The starting design is a nanobody that sits with its CDR3 along a strand and a helix of its target, a DksA C4-type domain-containing protein from Comamonas aquatica. All structures and binding effects here are model predictions, not experimental findings.

Target: MSAPLHPLLEDVQLECRNGWYNIVRVLCEQLQDQADRFGAPEPKVLEVKEKYGTLHFYANQCSQTQYALIELAEELSAHTCEVCGKAATLRRFGWLQTLCEEHAEDAGTC

Starting nanobody, numbered sequentially rather than by an antibody scheme: QVQLVESGGGLVQPGGSLRLSCAASGSIIIVLDAGWYRQAPGKQRELVAHITSGGETGYADSVKGRFTISRDNAKNTVYLQMNSLKPEDTAVYYCNEDIRIRPSGGGGVLSSYESWGQGTQVTVSS

Here is the predicted structure of the unmutated complex.
Amino acid sequence: MSAPLHPLLEDVQLECRNGWYNIVRVLCEQLQDQADRFGAPEPKVLEVKEKYGTLHFYANQCSQTQYALIELAEELSAHTCEVCGKAATLRRFGWLQTLCEEHAEDAGTC
Amino acid sequence: QVQLVESGGGLVQPGGSLRLSCAASGSIIIVLDAGWYRQAPGKQRELVAHITSGGETGYADSVKGRFTISRDNAKNTVYLQMNSLKPEDTAVYYCNEDIRIRPSGGGGVLSSYESWGQGTQVTVSS
């Protein structure tokens, strides 16, 4: 098995495209830092996926600060291409997707 | 866990209307993103409509223009207004909601997860 993006994701399959992997990795690092340095719990990550065009990061045992970090990461995904990670906007091609101009042109042909 | 209770289903003639409700009950909760799905006999469950926490909506092509999803955050309730109903809309309708919950007693930890309702039957026939 390939190594997960972060140890918090060891038992979690990422159900999103690669364009958000840096968001997810940095989020996990910050959640762990809260536990390591500030007495927050170690979160139990349940599921990580794209839903309605944005990242959804489900977890138990989060402090308020850790949950605010999760919310920030999810909001950042609304501005980040789910394919490539470049700047993007939420777009409607039947359903919501967050895509840069290049990948929106590809999706629009379907 | 939070329970979702769908209501508002029933039997209606073609061209009629129904309004489905999905109310979240339980501890102190916040409903974030939500959606309505349906499953007809012998078919896979399909997404019908969704609404984000920010109010953005989306619809399946088969219901666009006839169905409207909405929410009342003060009541933790999501609605599906179904107009101009057709026999092919017959299905069990399920709500799905992203839930954020703080345990009773203020223990300082939060959980977020998605939850499904048990379903409400909608039948469109003459």

The binder's Leu110 and Ser112 pair their backbones with the target between Ala59 and Cys62, beside the helix carrying Tyr67, Glu71 and Glu74. The binder's Asp98 and Glu114 meet a basic patch formed by target Lys49 and Lys51, while its CDR2 and framework gather around the target's loop residues Tyr52 and Trp95.

The first trial is T57I/S112Q/E114L. Thr57 in CDR2 makes a backbone hydrogen bond to target Arg92, Ser112 pairs with target Ala59, and Glu114 forms salt bridges with both target lysines. The binder is now predicted to bind far less readily, and no reliable pose emerges. Leucine cannot balance the lysines' charge, a plausible cause, though the three changes cannot be separated.

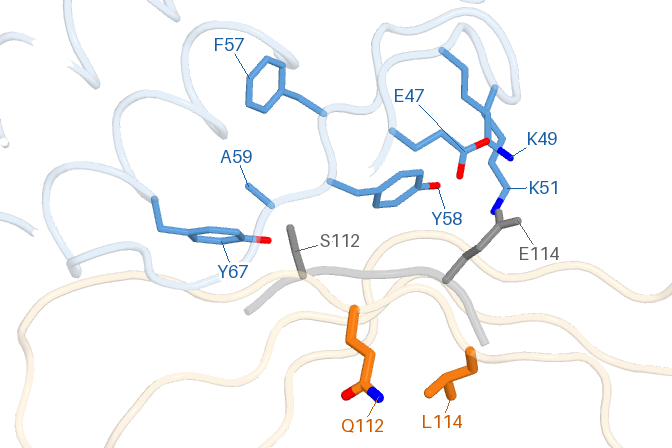
S112Q and E114L laid onto the earlier pose near target Lys49, Lys51 and Ala59, with old side chains gray, new ones orange and target residues blue. Only one of the repeated predictions is pictured each time, with dashes for its possible hydrogen bonds; the description keeps to bonds found in a majority of the models.

Next comes L32K/L110I. Leu32 in CDR1 only grazes target Tyr67, while Leu110 rests against target Gln64 and Tyr67. The predicted verdict is an improved binder, and both changes are carried forward. Lys32 forms a salt bridge with target Glu71, and Ile110 keeps the leucine's contacts. The new charge pair on the acidic helix is the likelier explanation, although it is not tested alone.

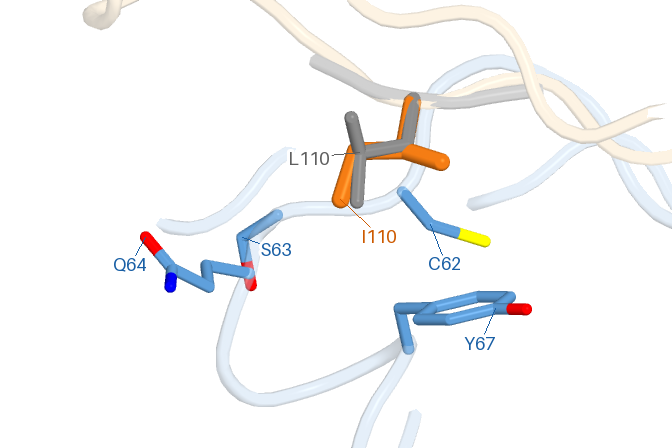
L110I beside target Cys62, Gln64 and Tyr67.

K32R/D98G alters that lysine along with Asp98, which pairs with target Lys51 and hydrogen-bonds to His56 and Tyr58. Against the best design so far, this is a much weaker binder in the prediction, with no dependable pose. Arginine keeps the positive charge, whereas glycine removes a well-connected side chain, so I suspect position 98 more.

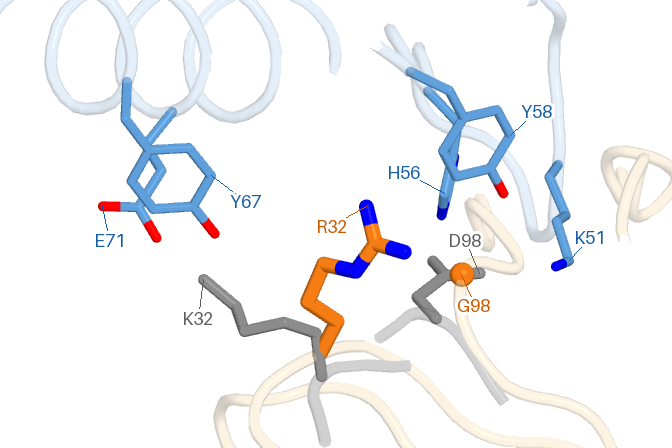
D98G and K32R laid onto the earlier pose near target Lys51, His56, Tyr58 and Glu71.

I110H/S112E changes the two CDR3 residues whose backbones pair with target Ala59, Gln61 and Cys62. Computed binding is inferior. His110 loses the bond to target Gln61 and the packing on Tyr67. Glu112 hydrogen-bonds to that tyrosine but brings its charge close to target Glu74. Poorer packing and repulsion could both contribute.

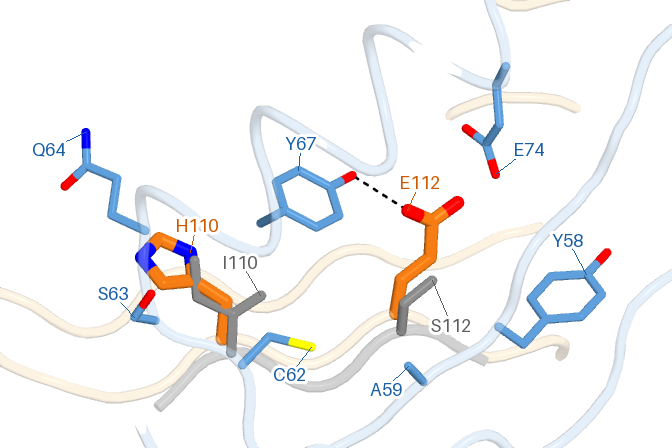
I110H and S112E near target Cys62, Gln64, Tyr67 and Glu74.

R100V replaces a CDR3 arginine that, in the best design so far, packs against and hydrogen-bonds to target Tyr67. The change is predicted to enhance binding and is kept. Val100 retains the packing, and the binder's Lys32 now reaches target Tyr67 and Glu74 as well as Glu71. A compact, neutral side chain may give the lysine better access to the helix.

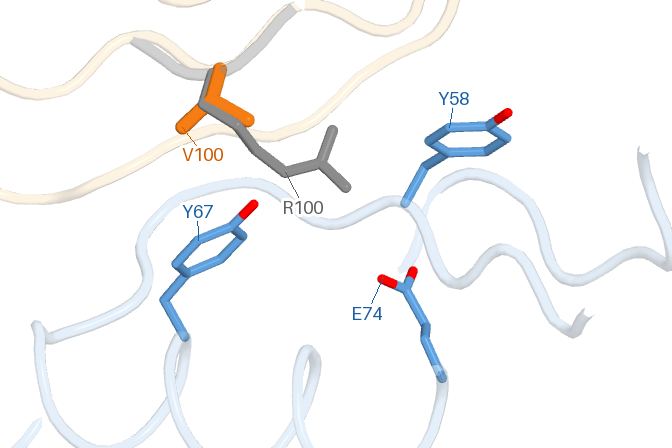
R100V beside target Tyr58, Tyr67 and Glu74.

V100Y/G108A takes that valine, lying on target Tyr67, and a CDR3 glycine that brushes target Cys62. The binder is now expected to bind much less readily. Tyr100 still packs on the target tyrosine, and Ala108 makes no lasting contact. The contacts do not explain the drop, though crowding or lost loop flexibility might.

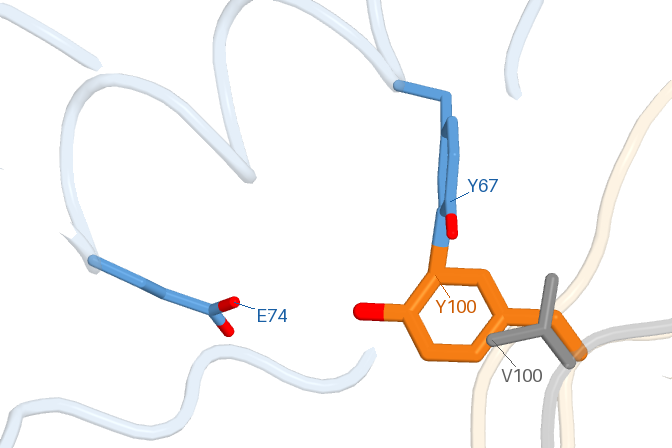
V100Y beside target Tyr67 and Glu74.

D98I/V100R/E114D changes both acids facing the target's lysines and the valine on its Tyr67. The prediction is a badly impaired binder. Asp114 keeps the salt bridges and Arg100 finds target Glu74, but Ile98 offers only packing against target Tyr52, His56 and Tyr58. Binder Lys32 and Ile110 also each lose a hydrogen bond. Greasy contact seems a poor substitute for the aspartate's polar network, and the arginine was already less favored than valine.

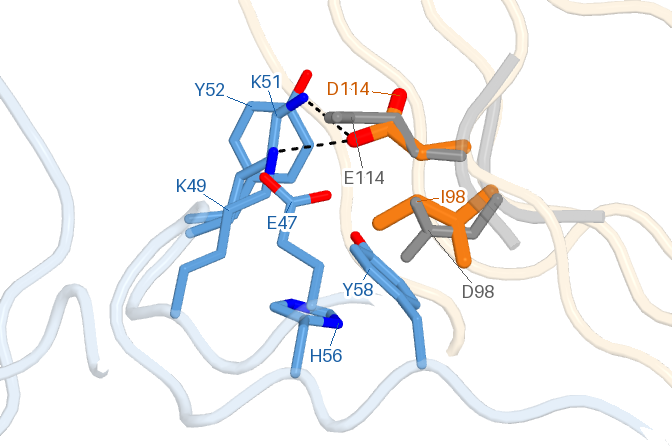
E114D and D98I among target Lys49, Lys51, His56 and Tyr58.

G35K/G58Q adds side chains in CDR1, where Gly35 skims target Tyr52, and CDR2, where Gly58 skims target Arg92 and Trp95. This variant is modelled as a far weaker binder. Gln58 packs on target Arg92 and Leu96, but Lys35 lands beside the like charge of target Lys51. The binder's Asp33 loses its contacts and its His50 leaves target Trp95, suggesting crowding as well as repulsion.

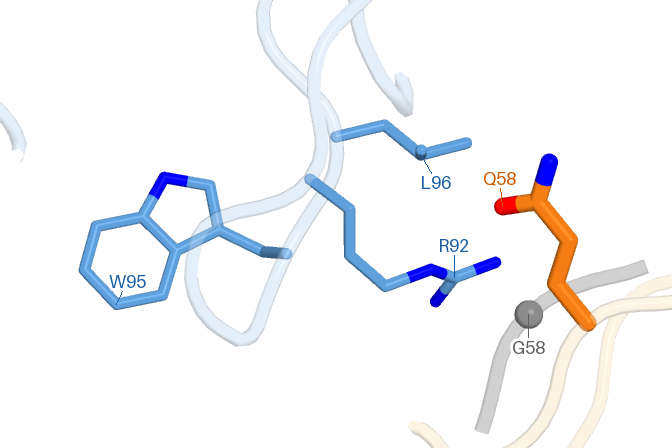
G58Q beside target Arg92, Trp95 and Leu96.

G35R/I110N revisits the glycine by target Tyr52, together with the isoleucine packed on target Cys62, Gln64 and Tyr67. Predicted binding is far inferior, and no pose can be trusted. Arginine would put bulk and positive charge near target Lys51, while asparagine would give up hydrophobic packing. Either could be enough.

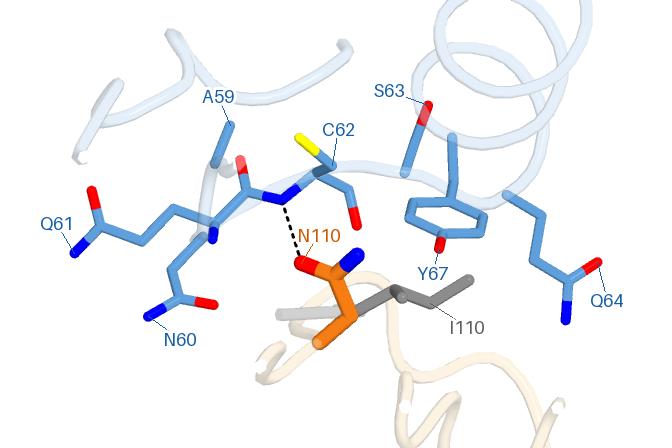
I110N near target Gln61, Cys62, Gln64 and Tyr67.

In G35V/H50V/Y113I, the glycine is joined by CDR2's His50, which packs on target Tyr52, Trp95 and Leu96, and CDR3's Tyr113, which lightly touches target Leu46 and Tyr58. The computed effect is a large reduction in binding. Both valines contact target Tyr52, and Ile113 stays peripheral. However, Val50 misses target Trp95 and Leu96, and binder Ala60 also loses the tryptophan, so that patch is probably left poorly covered.

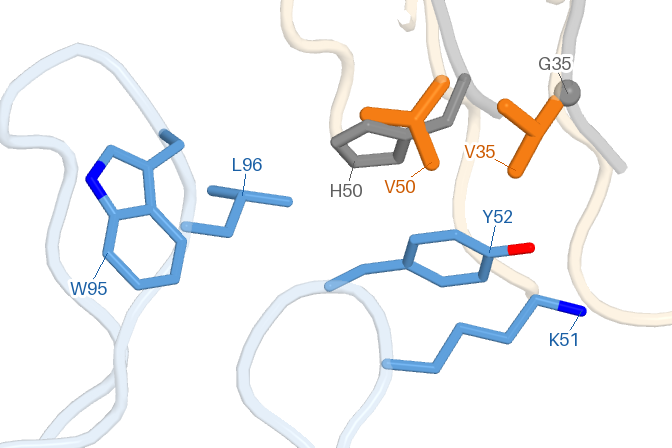
H50V and G35V near target Tyr52, Trp95 and Leu96.

K32L/I110L restores two starting residues, replacing the lysine paired with target Glu71 and Glu74 and the isoleucine against target Cys62, Gln64 and Tyr67. The binder is now predicted to bind far less readily. Leu110 keeps most of the isoleucine's contacts, but Leu32 merely grazes target Tyr67. This again points toward the lysine, perhaps more so now that position 100 carries no charge.

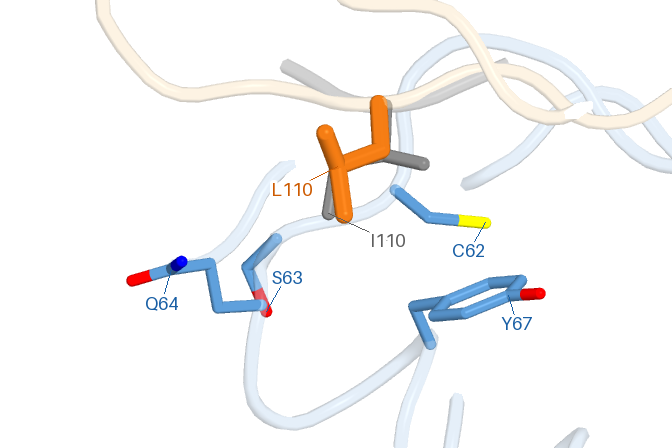
I110L beside target Cys62, Gln64 and Tyr67.

N96R/Y113F alters a CDR3 asparagine hydrogen-bonded to target Lys51 and the tyrosine at the edge of the interface. The modelled verdict is a severely impaired binder. Phe113 touches as lightly as the tyrosine did, while Arg96 presses against target Lys51. Trading a hydrogen bond for charge repulsion is the likely cost.

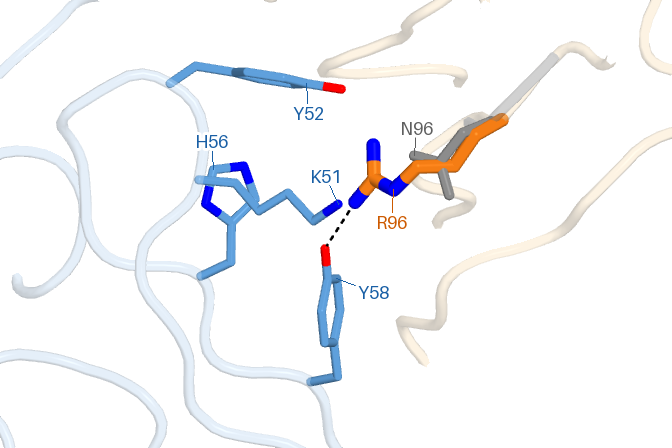
N96R near target Lys51, Tyr52, His56 and Tyr58.

H50W/T57I/G58A reworks the CDR2 residues facing target Tyr52, Arg92, Trp95 and Leu96. It is predicted to be a weaker binder than the best design so far. Trp50 packs on target Lys51 and Tyr52 but misses Trp95, Ile57 loses the backbone bond to target Arg92, and Ala58 touches target Leu96. Binder Asp33 and Leu47 also lose contacts, as though the larger ring unsettles its neighbors.

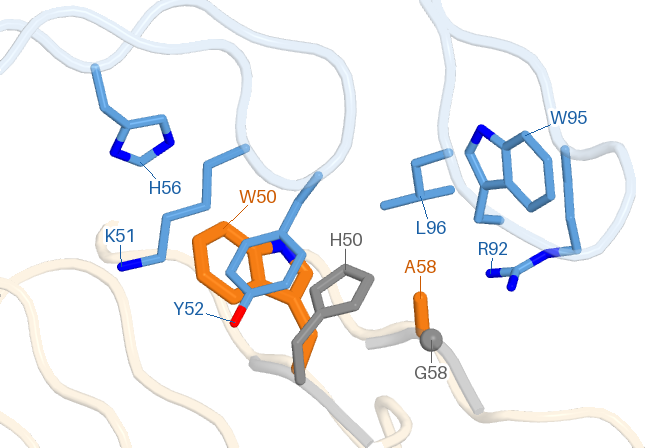
H50W and G58A near target Lys51, Tyr52, Trp95 and Leu96.

G105S/V109I changes a CDR3 glycine with no steady partner and a valine resting on target Gln61. Computed binding is essentially indistinguishable, so neither is adopted. Ser105 stays free and Ile109 packs as the valine did. New hydrogen bonds from binder Gly106 to target Gln64 and binder Ser112 to target Ala59 bring no evident gain.

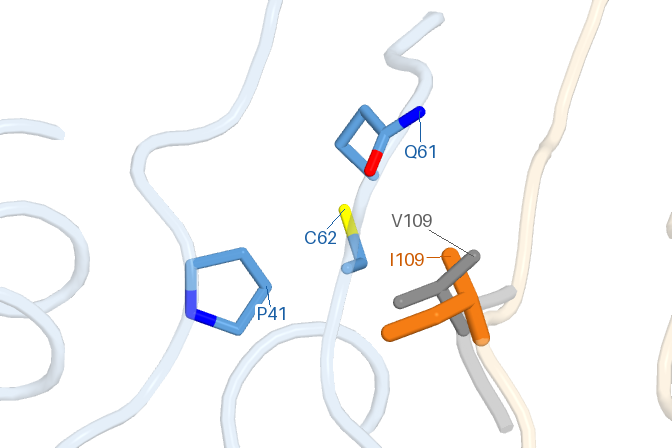
V109I near target Pro41, Gln61 and Cys62.

K32R/S111Y/E114W replaces the lysine on the target's acidic helix, a serine hydrogen-bonded to target Asn60, and the glutamate at the basic patch. It is predicted to reduce binding greatly, leaving no credible pose. As in the first trial, the salt-bridging acid at 114 is gone, but the other substitutions may share the blame.

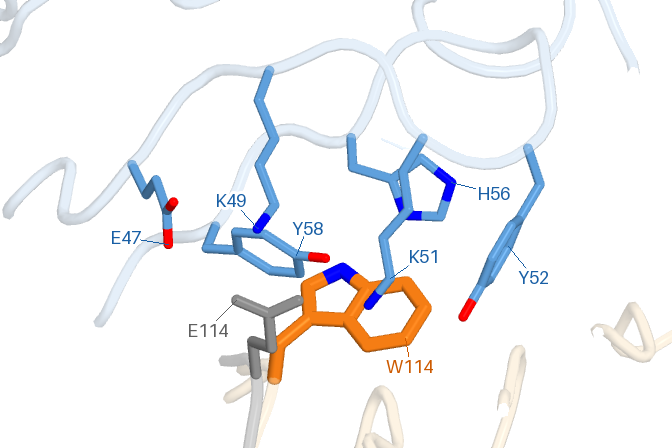
E114W laid onto the earlier pose near target Glu47, Lys49, Lys51 and Tyr58.

I101V/V109P/S112Y involves three CDR3 residues: Ile101 has no steady contact, Val109 lies on target Gln61, and Ser112 meets target Ala59 only through its backbone. The binder is now expected to bind more readily, and all three are carried forward. Val101 and Pro109 behave like their predecessors. Tyr112 keeps the backbone bond, packs among target Phe57, Tyr58, Tyr67 and Ile70, and hydrogen-bonds to target Glu74. Filling this space between strand and helix probably helps, although proline may also stiffen the loop.

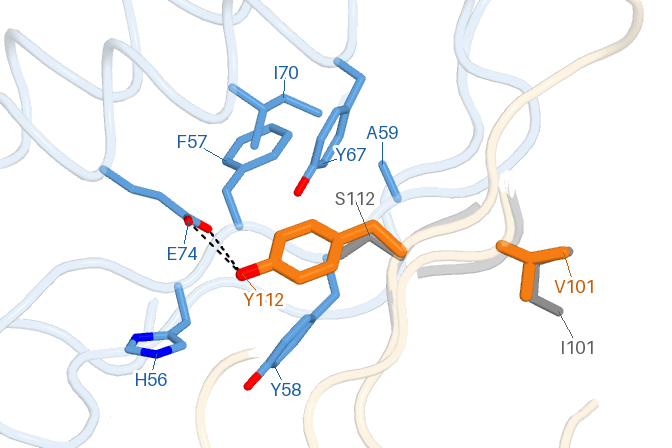
S112Y and I101V, with target Phe57, Tyr58, Tyr67, Ile70 and Glu74.

D98N/Y112S removes that ring and neutralizes the aspartate paired with target Lys51. The prediction is a much poorer binder. Asn98 retains the hydrogen bonds to target His56 and Tyr58 but loses the salt bridge, and Ser112 keeps only its backbone bond. Both losses probably matter, in proportions this pair cannot reveal.

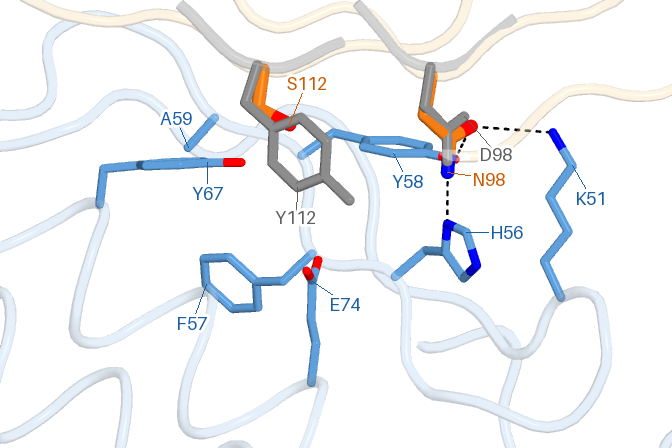
Y112S and D98N near target Lys51, His56, Tyr58, Tyr67 and Glu74.

R102I replaces a CDR3 arginine that leans on target Tyr67. The variant is modelled as a roughly equivalent binder and is not kept. Ile102 has no steady contact, so the arginine's packing appears dispensable.

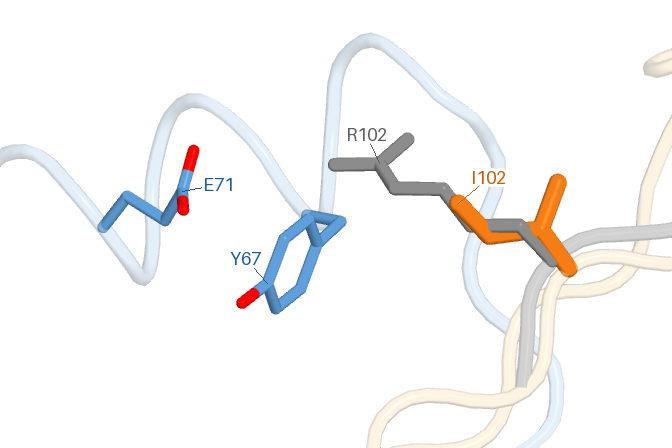
R102I near target Tyr67 and Glu71.

The best design overall carries L32K/R100V/I101V/V109P/L110I/S112Y. It is predicted to bind far better than the start, with a confidently modelled interface.

Final nanobody: QVQLVESGGGLVQPGGSLRLSCAASGSIIIVKDAGWYRQAPGKQRELVAHITSGGETGYADSVKGRFTISRDNAKNTVYLQMNSLKPEDTAVYYCNEDIVVRPSGGGGPISYYESWGQGTQVTVSS

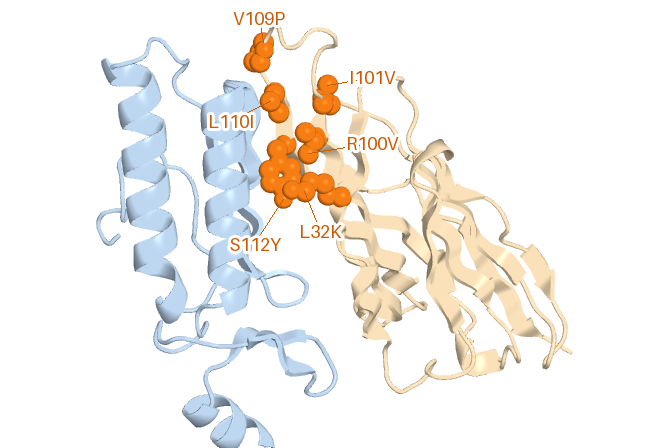
The final complex, with the target pale blue, the binder pale orange and the side chains that differ from the start as orange spheres.

The predictions favor a binder that matches the charge on each part of this target, though most positions were tested only in combination. The acidic helix suits lysine at binder position 32, with a compact valine at 100 against target Tyr67. The basic patch suits acids at binder positions 98 and 114 and a neutral hydrogen-bonding partner at 96. Along the strand, the favored CDR3 keeps its backbone pairing, with isoleucine at 110 and tyrosine at 112 reaching toward target Glu74. Around target Tyr52 and Trp95, the binder's His50, Gly35 and Gly58 are best left in place. The things to avoid are positive charge beside target Lys51, negative charge beside target Glu74, extra bulk near target Tyr52, and exchanging a salt bridge for hydrophobic contact.